# Designing a nanobody against RcdA

Our target is RcdA, the regulator of CtrA degradation, from Sphingomonadales.

Target sequence: MKSSVSLDRSLHRRLVDGLYIEAMVMADEARSYFDAPETQDFGADDPLRRVAFACESLKVTTRLMHVIAWLLSQRAWQRGEIADAELADEKHRLGHAAPTDAAVSEGFPFSIRALVEGSQELYDRVARLQDRLDRMMRLPAPGEDNPAHALMNRLSSAF

Starting nanobody, numbered sequentially rather than by an antibody scheme: EVQLVESGGGVVQPGGSLRLSCAASGFTFSDYTMYWYRQAAGIERELIASISDSGITVYVDSVKGRFTISRDNSENTMYLQMNSLRAEDTGLYYCAAYGLPDGPSDEIYDYWGQGTLVTVSS

Predicted structure:
Amino acid sequence: MKSSVSLDRSLHRRLVDGLYIEAMVMADEARSYFDAPETQDFGADDPLRRVAFACESLKVTTRLMHVIAWLLSQRAWQRGEIADAELADEKHRLGHAAPTDAAVSEGFPFSIRALVEGSQELYDRVARLQDRLDRMMRLPAPGEDNPAHALMNRLSSAF
Amino acid sequence: EVQLVESGGGVVQPGGSLRLSCAASGFTFSDYTMYWYRQAAGIERELIASISDSGITVYVDSVKGRFTISRDNSENTMYLQMNSLRAEDTGLYYCAAYGLPDGPSDEIYDYWGQGTLVTVSS
Repeated sequence: MKSSVSLDRSLHRRLVDGLYIEAMVMADEARSYFDAPETQDFGADDPLRRVAFACESLKVTTRLMHVIAWLLSQRAWQRGEIADAELADEKHRLGHAAPTDAAVSEGFPFSIRALVEGSQELYDRVARLQDRLDRMMRLPAPGEDNPAHALMNRLSSAF
Repeated sequence: EVQLVESGGGVVQPGGSLRLSCAASGFTFSDYTMYWYRQAAGIERELIASISDSGITVYVDSVKGRFTISRDNSENTMYLQMNSLRAEDTGLYYCAAYGLPDGPSDEIYDYWGQGTLVTVSS
């Protein structure tokens, strides 16, 4: 059975729950990797590479924090802990995170590069999911009318 | 028609190894993140590993270091190499492709295989 043209409650839950597990695993890997003593010596003889490493580790952390926060809001909304009207509030929107230039990441060891690229891919997937939900539901930019009622009507009719 | 077909399940002793395969057809396999899920009796399906279209892998803690997910885009096939198997690894293993594609399409997909049974018995 294929569900290729609409987002129902079951698929939404599976997408959110899967992305949340991916994000939490990646965040734990990032914390373990960036805090490890051996990685803190990366680029010791090249100041430009040390700065690039620090900047990219911050970008990875920022992406994952914003992704996790967004996914937690979605999960709380699914459980009824966040009202429909609240979902459009800025605090429940995916935060902005700087992308990584591919040329910058190419100079990193494989494990760092995997975290940089993996966090970017995950962030982009979450951003596309938010945009898809906005188009289905016409959620406004922060400060505009709140079309969450329209979203809830569409999702409720799917259940 | 999209199909995902798992194979390679079987009975194995603790500490043993199995290699699962997921043969995909009916979609552009190389554009999709692929997933392995496991379902033990009386438990909801749980995600255990994923591999993105570019090869970035994610593993949950219970399988990290023992399982390796891989893909061969030329054969439209994903694999799960399972080593150091334990009794708690017993269950039905599913491959899946779901979510939004990475390309310009807004289509949402939700494809699942029928599962292959892995039994780890002493």

Every structure and binding outcome here comes from a prediction, not a measurement.

## 1. S52->K and Y98->M

When we model S52->K with Y98->M, the complex is strongly destabilized. In our template, the starting nanobody, S52 in CDR2 hydrogen-bonds to target E121, and Y98 in CDR3 rests against target L15.

You might expect lysine to suit a glutamate, but it is much longer than serine, and target R125 is nearby. Methionine, meanwhile, gives up an aromatic face. The mutant cannot be placed reliably on the target, and either mutation could be responsible.

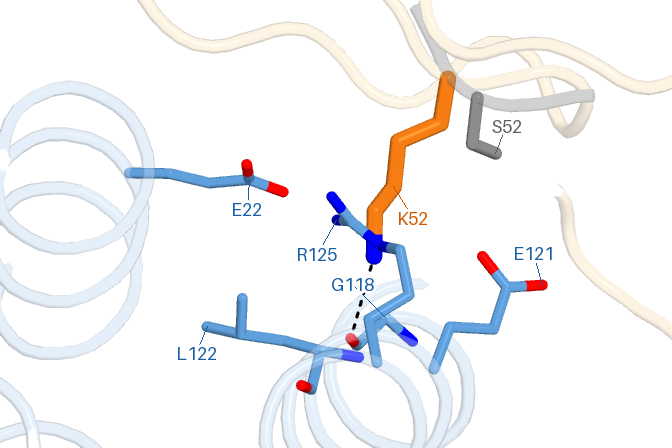
S52->K near target E22, E121 and R125, with the old side chain gray, the new one orange and target residues blue. These views use one predicted model apiece and draw its polar contacts as dashes; the text goes by what most predictions agree on, which may be fewer bonds.

## 2. T33->W

The complex bearing T33->W is likely much looser than the template's. Binder T33, in CDR1, only grazes target R125, whereas tryptophan lies against target E22, E121 and R125. Elsewhere, binder S50 gains a hydrogen bond to target E22, and binder D102 loses its salt bridge to target R128.

Why doesn't the extra contact help? Perhaps covering charged groups with a large ring costs more than the packing returns.

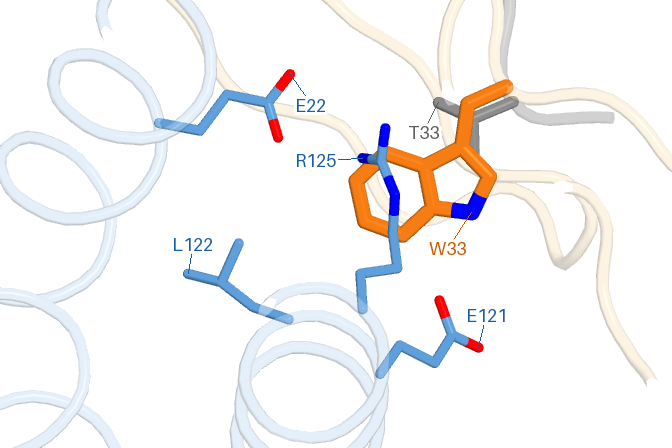
T33->W beside target E22, E121, L122 and R125.

## 3. Y35->R and G99->F

After Y35->R and G99->F, predicted affinity is far lower. In the template, Y35 in CDR1 hydrogen-bonds to both target E22 and R125, while G99 in CDR3 just brushes target L15.

We have no dependable pose to inspect. Arginine may be repelled by target R125, or phenylalanine may not fit where glycine sits.

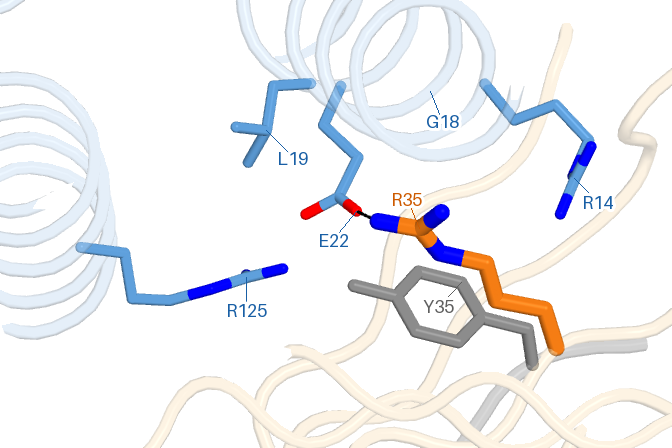
Y35->R among target R14, G18, L19, E22 and R125.

## 4. S52->G and I108->L

The mutant with S52->G and I108->L shows a large loss in predicted affinity. Glycine removes the CDR2 hydroxyl that bonds to target E121. Leucine reshapes a CDR3 side chain that nestles against target L7, L11 and R132.

Both look like modest changes, yet the binder finds no convincing placement. I suspect the missing hydrogen bond, although this pair cannot establish that.

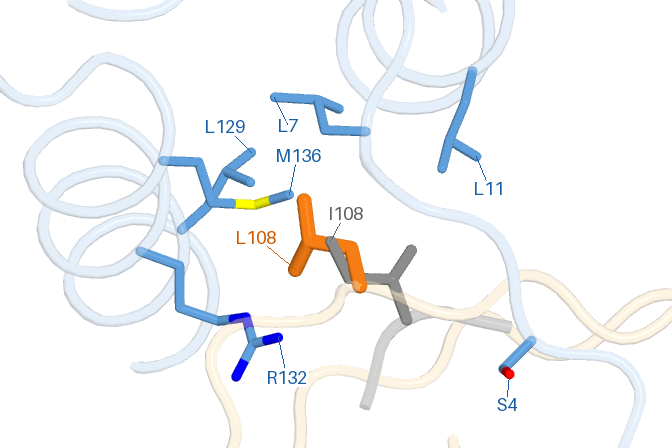
I108->L with target L7, L11, L129, R132 and M136.

## 5. I56->T

Introducing I56->T is expected to lower binding. Binder I56, in CDR2, sits over target G118, where the lack of a side chain exposes the helix surface. Threonine trades that packing for a hydrogen bond to target E121.

That glutamate already has polar partners, so another may be worth less than a nonpolar cover. Our template is still the starting nanobody.

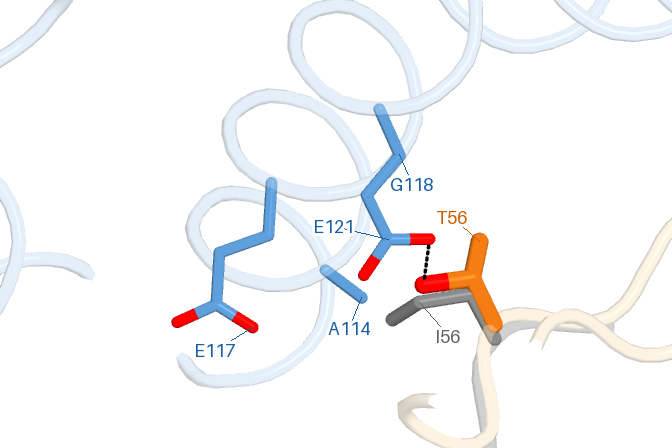
I56->T facing target A114, E117, G118 and E121.

## 6. D102->W and D110->W

We evaluate D102->W with D110->W, and the prediction is strongly unfavorable. In the template's CDR3, D102 pairs with target R128, while D110 pairs with target R14 and touches target L11.

Tryptophan can make neither salt bridge, and it needs much more room. Lost charge and added bulk are both plausible causes, but the mutant's pose is too uncertain to tell us more.

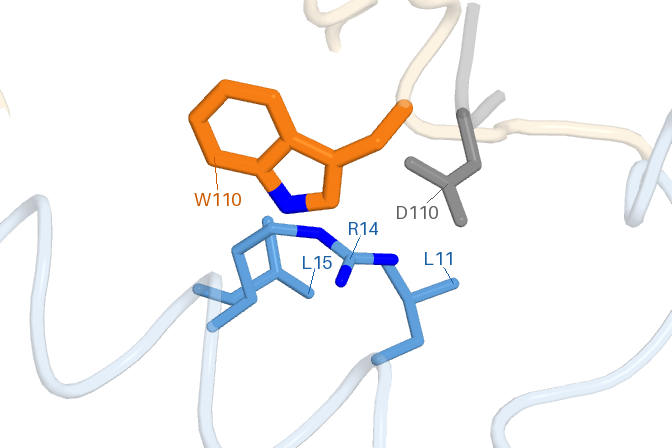
D110->W near target L11, R14 and L15, with the mutant laid onto the template's pose.

## 7. S54->G and E107->R

When S54->G and E107->R are modeled, the complex is stabilized. Position 54 in CDR2 gives up its hydrogen bond to target E121 and now hardly reaches it. Position 107 in CDR3 exchanges a glancing contact with target S4 for one with target S3.

Binder S50 gains a hydrogen bond to target E22, but that also happens with T33->W, so the contacts don't fully explain the improvement. We carry both mutations forward as our new template.

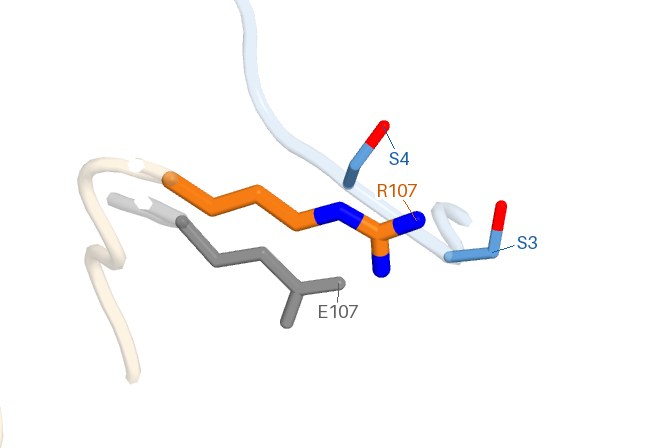
E107->R beside target S3 and S4.

## 8. I56->P and Y59->V

With I56->P and Y59->V, the complex is likely far looser than the template's. Before these CDR2 mutations, I56 covers target A114 and G118, and Y59 skims target V25. Neither replacement keeps a steady contact, and the binder shifts.

Binder V58 picks up target I21, and binder Y98 picks up target R14. However, binder T33 leaves target R125, and binder Y35 loses its bonds to target E22 and R125. Notice how changing one loop can undo another loop's contacts.

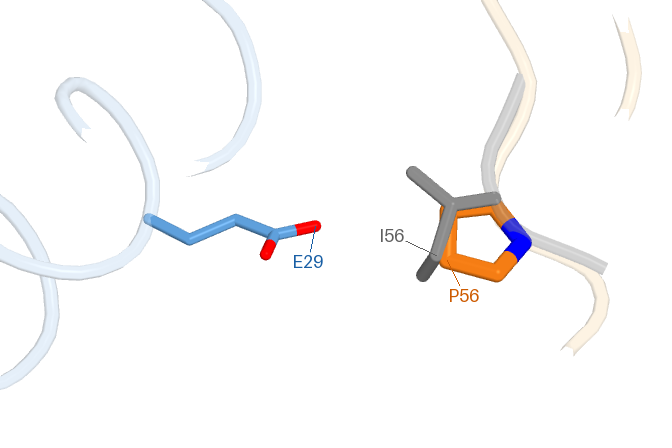
I56->P and target E29, with the template laid onto the mutant's pose.

## 9. I56->T

After I56->T on our current template, computed affinity is lower. This time threonine keeps contact with target G118 while bonding to target E121. It loses the packing against target A114, though, and binder S50 no longer bonds to target E22.

Seeing the same outcome in two backgrounds suggests that this spot prefers the larger, nonpolar isoleucine, which stays.

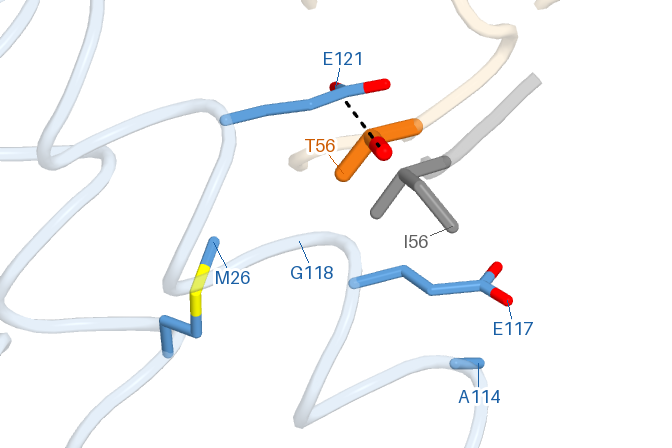
I56->T among target M26, A114, E117, G118 and E121.

## 10. T33->D and S50->K

The mutant carrying T33->D and S50->K has a large predicted loss of affinity. In the template, T33 leans on target R125, and S50 in CDR2 bonds to target E22.

On paper, each new charge complements its neighbor, yet no reliable pose emerges. There may be too little room here, or stripping water from the new charges may cost too much.

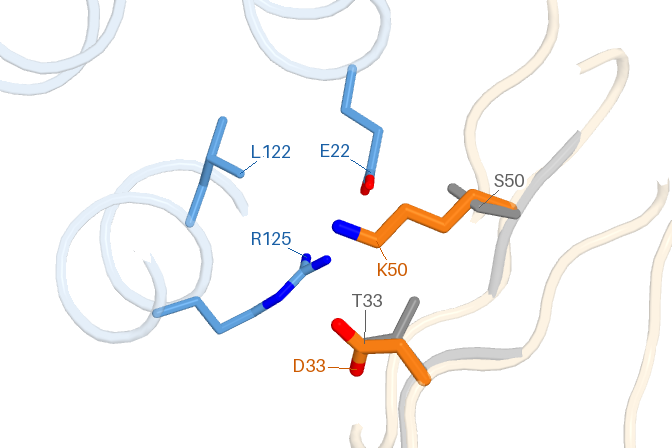
S50->K and T33->D near target E22, L122 and R125, with the mutant laid onto the template's pose.

## 11. S52->K and I56->N

Introducing S52->K with I56->N is predicted to lower binding sharply. We lose the serine that bonds to target E121 and the isoleucine that covers target A114 and G118, and the binder's placement becomes uncertain.

This fits a preference for a small polar residue at 52 and a nonpolar one at 56, although we cannot divide the blame.

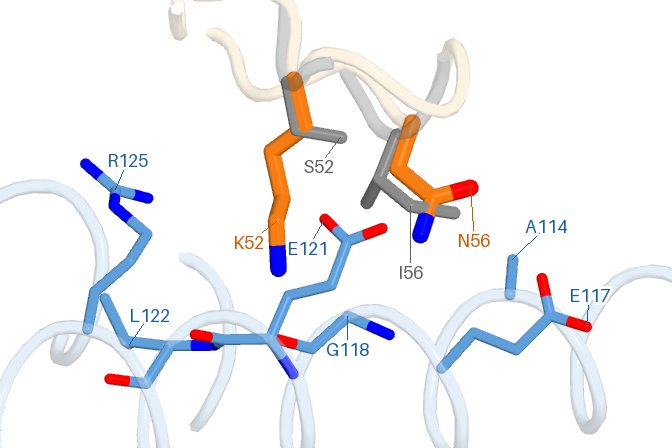
S52->K and I56->N near target A114, G118, E121 and R125, with the mutant laid onto the template's pose.

## 12. L100->W and P101->D

For L100->W with P101->D, the computed verdict on binding is favorable. In CDR3, tryptophan lies against target R128 and R132, just as leucine does. Proline grazes target R128, while aspartate has no steady partner.

Nearby, binder D102 loses its salt bridge to target R128. Binder D106 gains packing against target R135 but gives up packing and a backbone hydrogen bond with target R132. These contacts offer no clear explanation, though extra negative charge may suit such an arginine-rich stretch. Both mutations enter the template.

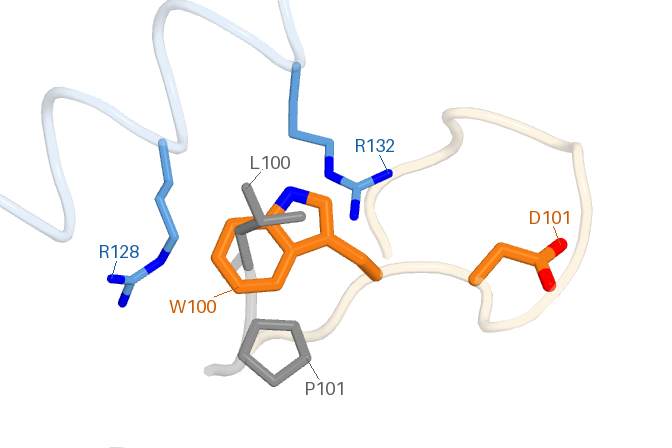
L100->W and P101->D beside target R128 and R132, with the earlier binder laid onto the mutant's pose.

## 13. G54->M and Y109->M

Modeling G54->M with Y109->M greatly destabilizes the complex. Binder G54 has only a faint contact with target E121, as does binder Y109, in CDR3, with target L11. The mutant has no trustworthy pose.

Such light contacts cannot explain the loss. Either residue may instead help its loop hold a useful shape.

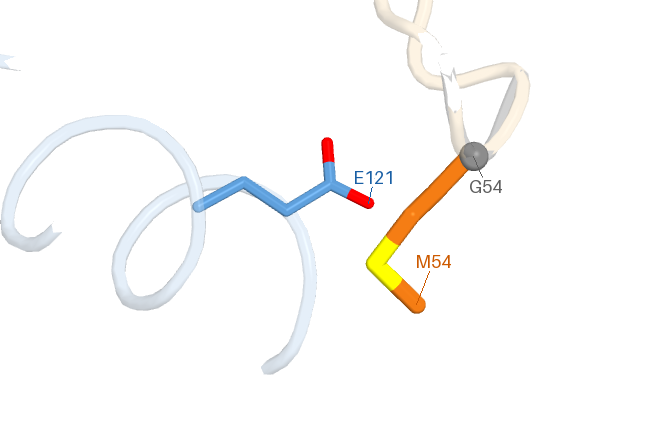
G54->M near target E121, with the mutant laid onto the template's pose.

## 14. W100->L

The complex bearing W100->L is likely tighter than the template's. Where tryptophan meets only target R128 and R132, leucine also reaches target L129 and F159, and backbone hydrogen bonds link it to target R132 and S157. Binder I108 adds packing against target L129 and L133, although binder D106 loses a salt bridge to target R132.

The smaller side chain may let the target's tail settle against CDR3. This mutant becomes the template. It differs from mutant 7 only by P101->D, so we can credit aspartate with the predicted gain over that design.

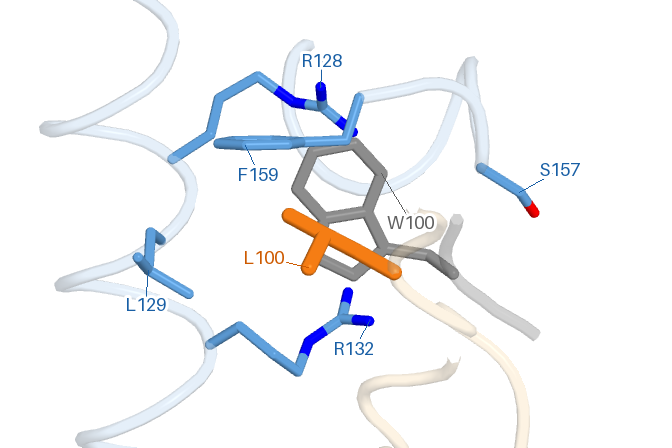
W100->L with target R128, L129, R132, S157 and F159.

## 15. S50->T and I56->T

After S50->T and I56->T, predicted affinity is much lower. Binder T50 touches target E22 without making serine's hydrogen bond. Binder T56 keeps contact with target G118 and adds a bond to target E121. Elsewhere, binder T33 gains a hydrogen bond to target R125, while binder Y35 loses packing against target E22.

I56->T alone is unfavorable on earlier templates, and the extra methyl at 50 may compound that. We keep neither mutation.

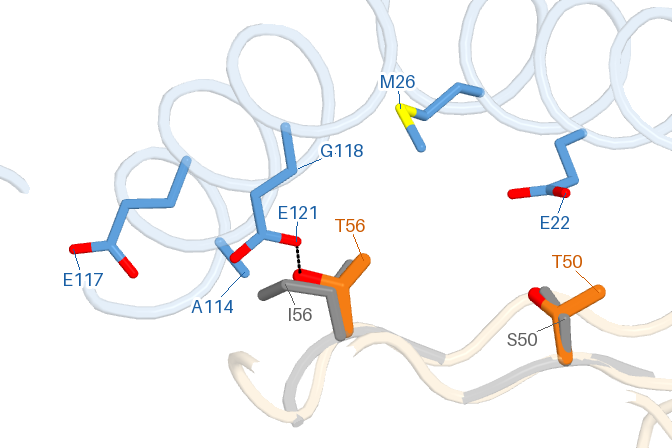
I56->T and S50->T with target E22, M26, A114, G118 and E121.

## What this target wants

Our best design is mutant 14, which carries S54->G, P101->D and E107->R. It is predicted to bind far better than the start, with a confidently modeled interface.

Final sequence: EVQLVESGGGVVQPGGSLRLSCAASGFTFSDYTMYWYRQAAGIERELIASISDGGITVYVDSVKGRFTISRDNSENTMYLQMNSLRAEDTGLYYCAAYGLDDGPSDRIYDYWGQGTLVTVSS

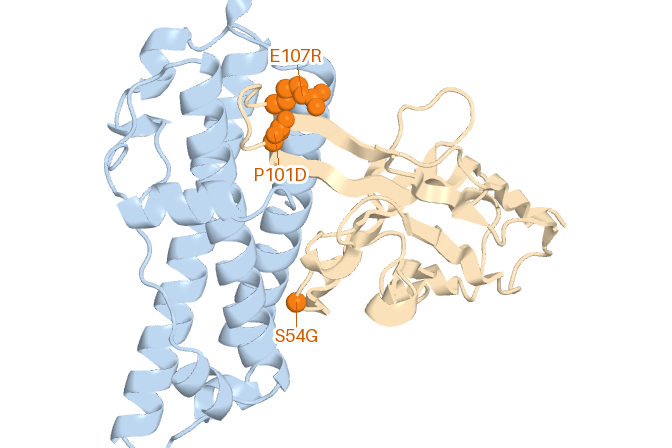
The whole final complex, with the target pale blue, the binder pale orange and side chains that differ from the start as orange spheres.

So what do the predictions favor? At the target's charged patch, they favor neutral hydrogen-bonding partners on the binder: Y35 for target E22 and R125, S50 for target E22, and S52 for target E121, with a compact T33 beside target R125.

Around that patch, they favor nonpolar cover. Binder I56 lies over target G118, binder L47 over target G18 and I21, and binder V58 against target E22 and V25. In CDR3, aromatic Y98 and aliphatic L100 engage the target's tail through both packing and backbone bonds, while I108 meets target L11, L129, L133 and M136.

They also favor an acidic CDR3. Binder D102 and D106 face the target's R132 and R135, with D101 alongside, and binder D110 pairs with target R14. In the framework, K64 supplies the opposite charge for target E29.

Finally, the predictions argue against tryptophan at binder positions 33 and 100, and against trading I56 for a hydrogen bond. With less certainty, because those mutations come in pairs, they discourage adding charges at 33, 35, 50 or 52, or replacing the CDR3 aspartates with bulky rings.